Researcher: A tyrosine on one strand of the target, a Trm112 family protein from Staphylothermus marinus, is touched by both CDR2 and CDR3 of our nanobody.

The target sequence is: MMRYWGIDYIKCIYCSNYPLKLIVLDYVKESIDTAGLEKPLCRNYCGYLNESIQKNKEYPCNECLSIGIREAVLYCDKCNRWYPVINGILQMLRDNKRKESVEKEFLKKWSDKLPKQIVYEGKPFNLSNI

The starting nanobody is: DVQLVESGGGSVQAGGSLRLSCAASGRSISDLQLAWFRQAPGKEREFVVAITQPYGTTSYADSVKGRFTISVDNAKDTVYLQMNSLKPEDTAVYYCAAVPAITRYEEFYQYWGLGTQVTVSS

Predicted starting complex, target first:
């Protein structure tokens, strides 16, 4: 299950852009016992608040961990590439491993929620020729 | 497809309160993330607060936490911003925005109002 915490570790596999920009399309909320966890969970970037980790600042890690990301896009604003989260699993593959029909089906499913820049101009696949 | 219209802006002295309203039309707000952004003169637009439905999860910028409260009335398709303990630094044009997804990135918000001016005098 993808969590906001994962954004701290993820870079674009083509241009190493960091952090990637997350847009969440579907999620579940769960009760999570965070007792005994050292907070903040993130080292460098809080993907939940969209900010760099500051020393001695409290972060809402209990709320963050209660959110299971089922469907989302991670977007690289430098190379215009997008990477889907499907059924809670990030699909961060190089272009030659991505199947056009699967990727376009994902974009069609979520076209009403996703920015047009991703849907119609994103790489490696988009809906501009439809 | 969604139109957002802000109201309730005005002038107030420091320490005062204002309540902004944002009326939505064209679509129910019950499946949208709703947010307020603000832009002070000569500065970039900044995130203020969002509310994510259906769970009502709120996220506040540090500069307004404890002073501002977002709420929604789904029956009226209206979102509110209660602003208390106002400071001159809160002077800005306040924009209502919406997206049918979850994000704090301004560029992903699809629907925007024209803004309402809030002026806080010392």
């Amino acid at each position: 299950m993808m969590r906001y915490w994962g954004i701290d570790y993820i870079k674009c596999i083509y241009c190493s852009n960091y952090p990637l920009k997350l847009i969440v399309l579907d999620y579940v909320k769960e009760s999570i016992d965070t007792a005994g966890l050292e907070k903040p969970l993130c080292r460098n970037y809080c993907g939940y608040l969209n900010e760099s980790i500051q020393k001695n600042k409290e972060y809402p890690c209990n709320e963050c961990l209660s959110i299971g990301i089922r469907e989302a896009v991670l977007y690289c604003d430098k190379c215009n590439r997008w990477y889907p989260v499907i059924n809670g699993i990030l699909q961060m593959l190089r272009d030659n491993k991505r199947k056009e029909s699967v990727e376009k089906e994902f974009l069609k499913k979520w076209s009403d929620k996703l920015p047009k820049q991703i849907v119609y101009e994103g790489k490696p696949f988009n809906l501009s020729n439809i | 497809d969604v139109q957002l219209v802000e109201s309730g802006g005005g002038s107030v002295q420091a320490g005062g309160s204002l309540r902004l309203s944002c009326a939505a039309s064209g679509r129910s707000i019950s499946d949208l993330q709703l947010a307020w952004f603000r832009q002070a003169p000569g500065k970039e637009r900044e995130f203020v607060v969002a509310i994510t439905q259906p769970y009502g999860t709120t996220s506040y910028a540090d500069s307004v936490k404890g002073r501002f409260t977002i709420s929604v009335d789904n029956a009226k398709d209206t979102v509110y911003l209660q602003m208390n303990s106002l400071k001159p630094e809160d002077t800005a044009v306040y924009y209502c925005a919406a997206v049918p997804a979850i994000t704090r990135y301004e560029e992903f918000y699809q629907y925007w109002g024209l803004g309402t001016q809030v002026t806080v005098s010392s």

Modeller: That is the target's Y27. We number both chains sequentially, without an antibody scheme. Every structure and binding effect here is computed rather than measured. Each mutant is built on, and compared with, the best design so far, the incumbent.

Researcher: What does V99F do? In CDR3, V99 only grazes the target's K113.

Modeller: It is predicted to destabilize the complex greatly. The ring reaches target K113, L114 and P115, but binder A101 and T103 lose target I23. The added bulk probably displaces the loop.

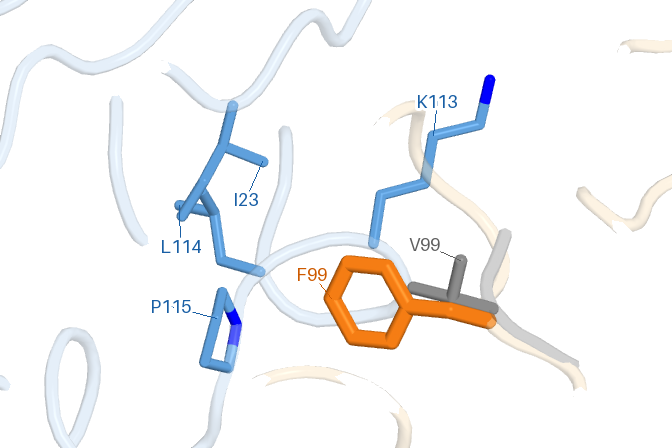
V99F near target I23, K113, L114 and P115, with the old side chain gray, the new one orange and target residues blue. The close-ups each come from a single predicted structure, whose polar contacts are dashed; the text goes by what most predictions agree on, which may be fewer bonds.

Researcher: And F108H? This CDR3 phenylalanine nestles among target K21, I23, Y75, P115 and I118.

Modeller: Predicted affinity falls sharply, and the mutant cannot be placed reliably. Histidine is smaller and more polar, so it likely suits this mostly hydrophobic patch poorly.

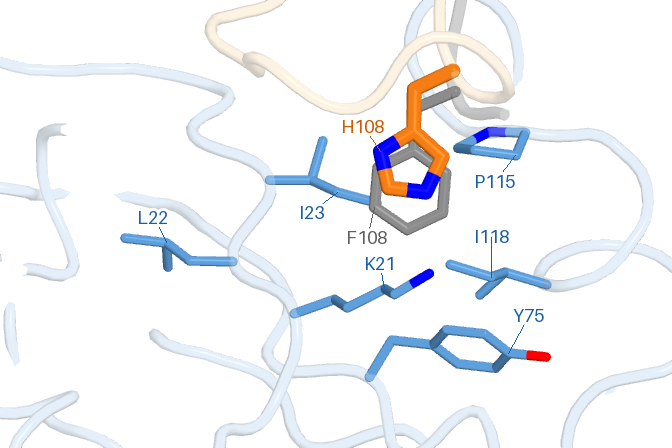
F108H amid target K21, I23, Y75, P115 and I118.

Researcher: I102, also in CDR3, rests against target V24 and Y27 and forms a backbone-to-backbone hydrogen bond with V24. What about I102P?

Modeller: The model predicts severe destabilization, with no dependable binding geometry. Proline lacks an amide hydrogen and restricts the backbone, which could spoil the pairing with that strand.

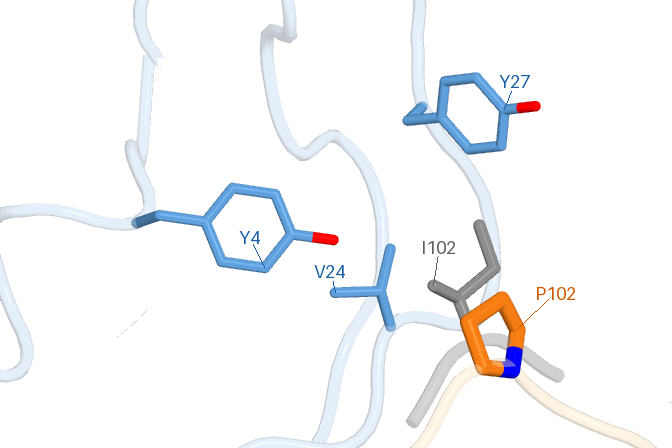
I102P beside target V24 and Y27.

Researcher: How does T52I+P54E fare in CDR2? T52 leans on target Y27, which P54 just brushes.

Modeller: Predicted affinity rises, making this the incumbent. I52 has no lasting target contact, while E54 lies against Y27 and hydrogen-bonds to it through the backbone. Binder Y55 leaves target K29, meets Y4 and Y48, and hydrogen-bonds to Y4. Removing proline may let the loop settle, but neither substitution is tested alone.

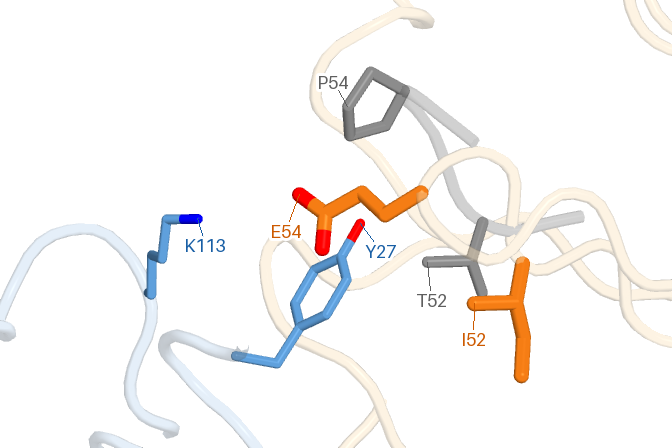
T52I+P54E with target Y27 and K113.

Researcher: Take P100E+Q110D in CDR3. P100 touches target K113; Q110 touches P115 and hydrogen-bonds to the K116 backbone.

Modeller: The pair is predicted to destabilize the complex. E100 retains K113, but the shorter D110 only skims the target, and binder R104 loses its packing against L49 and N50. The missing hydrogen bond could be responsible, as could negative charge near target D112.

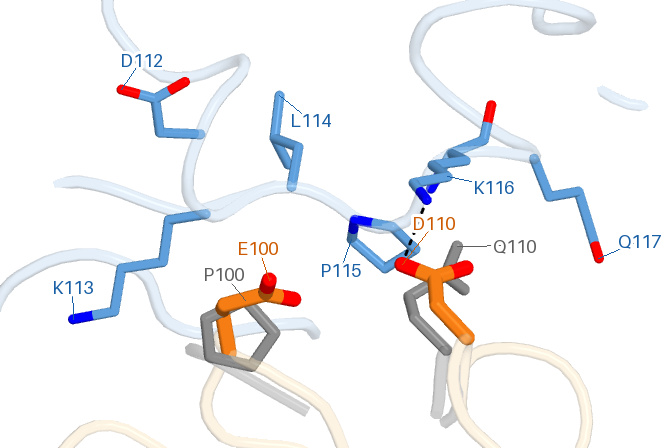
P100E+Q110D along the target stretch from D112 to Q117.

Researcher: What of E54V+R104I? E54 has those contacts with target Y27. R104, in CDR3, lies against target L49 and N50 and hydrogen-bonds to the L49 backbone.

Modeller: Predicted affinity falls a long way. V54 preserves the Y27 contacts, whereas I104 keeps only N50. New hydrogen bonds from binder Y105 and Q110 do not compensate. Losing arginine's reach and hydrogen bond is a plausible cause, though valine may contribute.

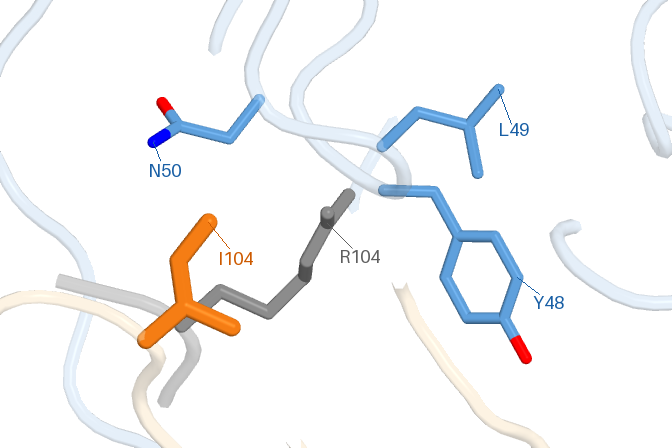
R104I, from E54V+R104I, near target Y48, L49 and N50.

Researcher: Suppose P100, still against target K113, changes alone, as P100R?

Modeller: This is predicted to stabilize the complex, and it becomes the incumbent. R100 keeps K113 and forms a salt bridge with target D112, while binder E54 gains another hydrogen bond to Y27. Pairing with the aspartate apparently outweighs having a lysine nearby.

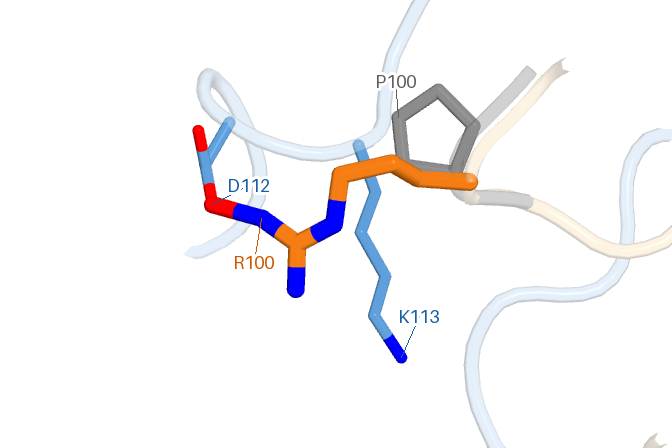
P100R beside target D112 and K113.

Researcher: Does V99F behave differently on this background, where V99 has no persistent target contact?

Modeller: Again predicted affinity falls steeply. F99 meets target L114 and P115, and E54 loses its extra hydrogen bond to Y27. Both backgrounds suggest that a ring here disturbs the fit elsewhere.

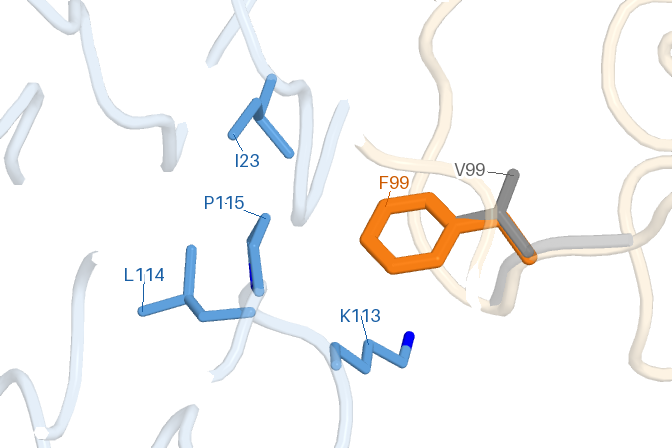
V99F on the R100 background, with target I23, K113, L114 and P115.

Researcher: Consider Y55K+Y105R. In CDR2, Y55 sits among target Y4, Y27, Y48 and I67, hydrogen-bonding to Y4. In CDR3, Y105 contacts target K21 and N50 and hydrogen-bonds to Y45.

Modeller: Together they are predicted to destabilize the complex heavily, and the docking becomes uncertain. Both rings give way to flexible cations, one facing hydrophobic residues and the other near a target lysine. Either could be at fault.

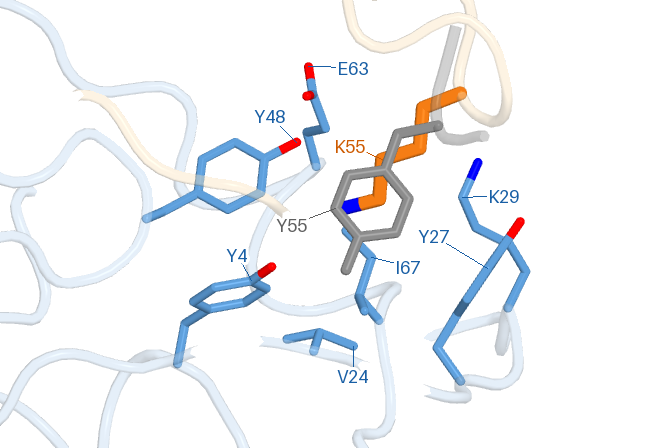
Y55K, from Y55K+Y105R, overlaid on the earlier design's pose with target Y4, Y27, Y48 and I67.

Researcher: And Y55F, which removes just the hydroxyl from the residue bonded to target Y4?

Modeller: Predicted affinity falls. F55 keeps the same packing partners but loses the hydrogen bond, so the hydroxyl appears to contribute in its own right.

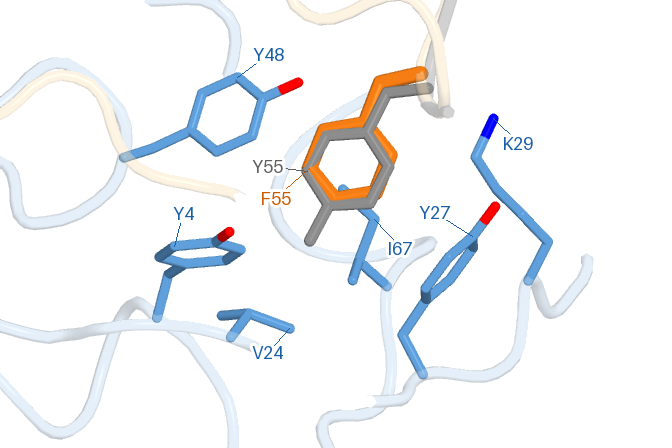
F55 replacing Y55 among target Y4, Y27, Y48 and I67.

Researcher: Y55Q puts a polar amide into that cluster of target tyrosines. What happens?

Modeller: The predicted fall in affinity is large. Q55 touches Y27 and makes a backbone hydrogen bond to it, but Y4, Y48 and I67 are lost, as is E54's extra bond. Set beside phenylalanine, this suggests that the ring matters as well as the hydroxyl.

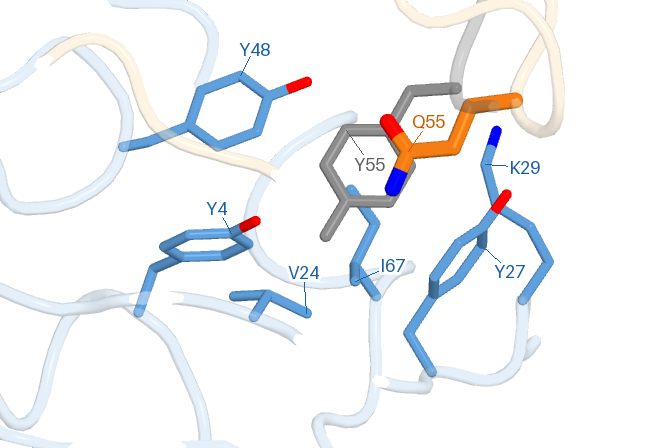
Y55Q with target Y4, Y27, Y48 and I67.

Researcher: In CDR3, A101 rests on target K113. How about A101M?

Modeller: Strong destabilization is predicted. Methionine adds target I23, L114 and P115, yet binder R100 loses K113, F108 loses Q117, and E54 loses its extra bond. The long side chain probably wedges the loop out of position.

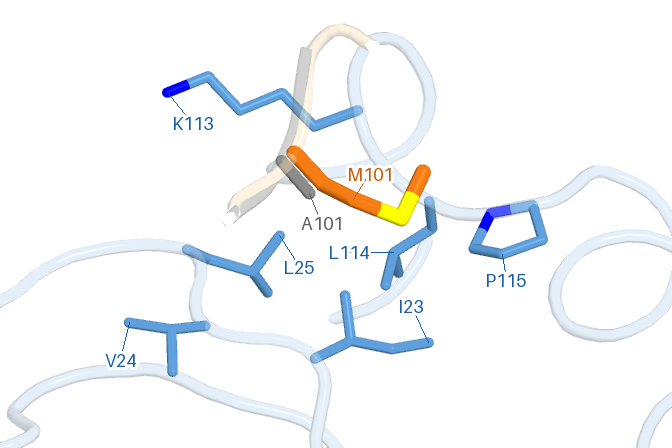
A101M near target I23, K113, L114 and P115.

Researcher: What about Y55T+T103D? Y55 occupies the target's tyrosine cluster, and T103 in CDR3 has only a glancing contact with target L22.

Modeller: Predicted affinity falls drastically, and no trustworthy arrangement emerges. Losing the ring would fit the Y55Q result, but aspartate may also be unwelcome beside a hydrophobic strand. The effects cannot be separated.

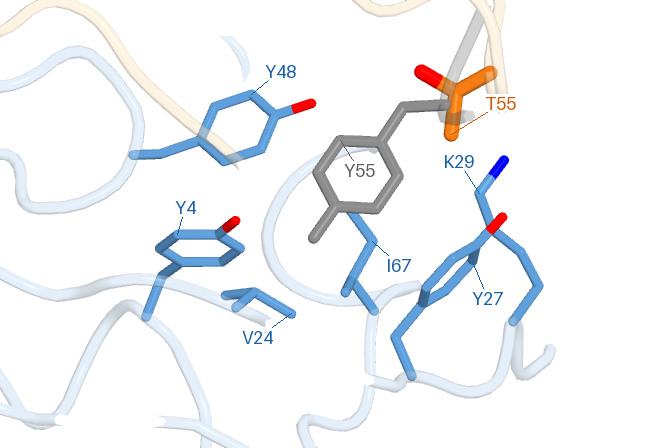
Y55T, from Y55T+T103D, overlaid on the earlier design's pose with target Y4, Y27, Y48 and I67.

Researcher: And A101G, removing the methyl group from the residue against target K113?

Modeller: Predicted affinity rises, and this mutant takes over as the incumbent. G101 forms a backbone-to-backbone hydrogen bond with K113. Binder T103 regains target I23, Q110 regains P115, and E107 makes a backbone hydrogen bond to Q117, although F108 loses that residue. Glycine likely lets the main chains approach, consistent with methionine being too bulky.

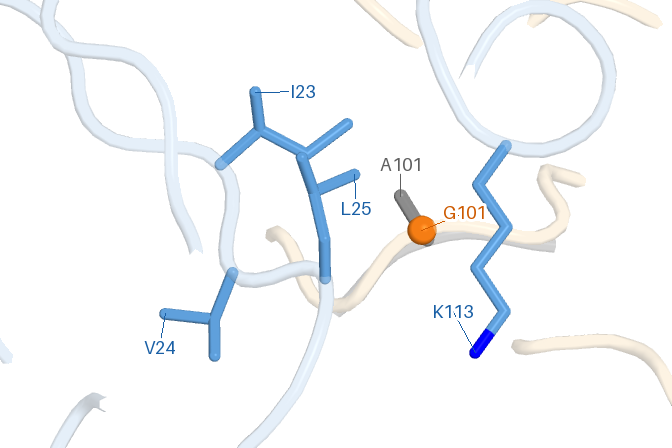
A101G beside target I23, V24, L25 and K113.

Researcher: What does G101M+Y105F do? G101 has that bond to target K113, and Y105 touches target K21 and N50 while hydrogen-bonding to Y45.

Modeller: It is predicted to destabilize the complex markedly. M101 trades the backbone bond for packing against I23, K113, L114 and P115. F105 keeps its packing but loses the Y45 bond, and binder R27, in CDR1, loses a salt bridge to target D112. Methionine's earlier result makes it a suspect, but the hydroxyl's share is unresolved.

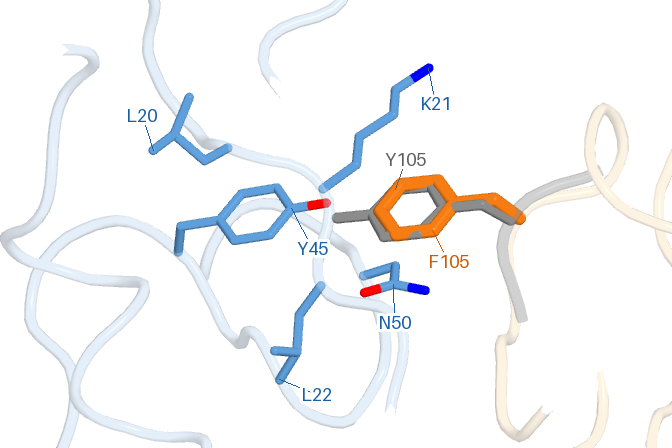
Y105F, from G101M+Y105F, with target K21, Y45 and N50.

Researcher: Which design comes out best overall?

Modeller: The one carrying T52I+P54E+P100R+A101G. Its modelled interface is confident, and its predicted affinity is far above that of the starting nanobody.

Its sequence is: DVQLVESGGGSVQAGGSLRLSCAASGRSISDLQLAWFRQAPGKEREFVVAIIQEYGTTSYADSVKGRFTISVDNAKDTVYLQMNSLKPEDTAVYYCAAVRGITRYEEFYQYWGLGTQVTVSS

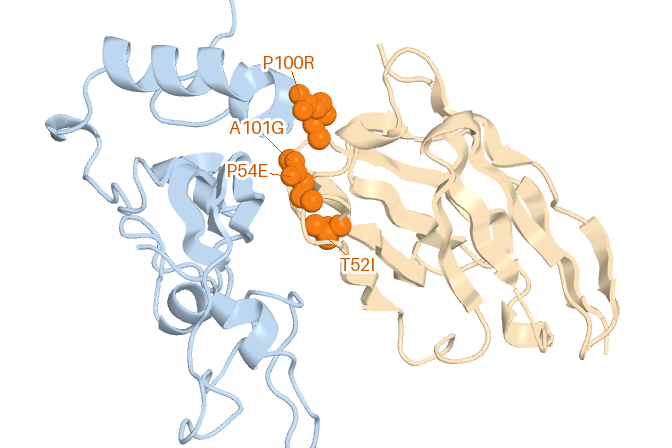
The whole final complex, with the target pale blue, the binder pale orange and side chains that differ from the start as orange spheres.

Researcher: So what does this target want from a binder?

Modeller: The predictions favor tyrosine at binder position 55, with its ring among target Y4, Y27, Y48 and I67 and its hydroxyl bonded to Y4. In CDR3, they favor phenylalanine at 108 for the hydrophobic patch, isoleucine at 102 with its backbone paired to target V24, glycine at 101 against K113, and arginine at 100 for D112. Evidence for I52, E54, R104, Y105 and Q110 comes only from paired substitutions, so keep them provisionally.

The same predictions argue against bulk at 99 or 101, proline at 102, and polar replacements for the rings at 55 and 108. Added contacts appear to be a poor bargain when they cost the backbone its close fit to the target.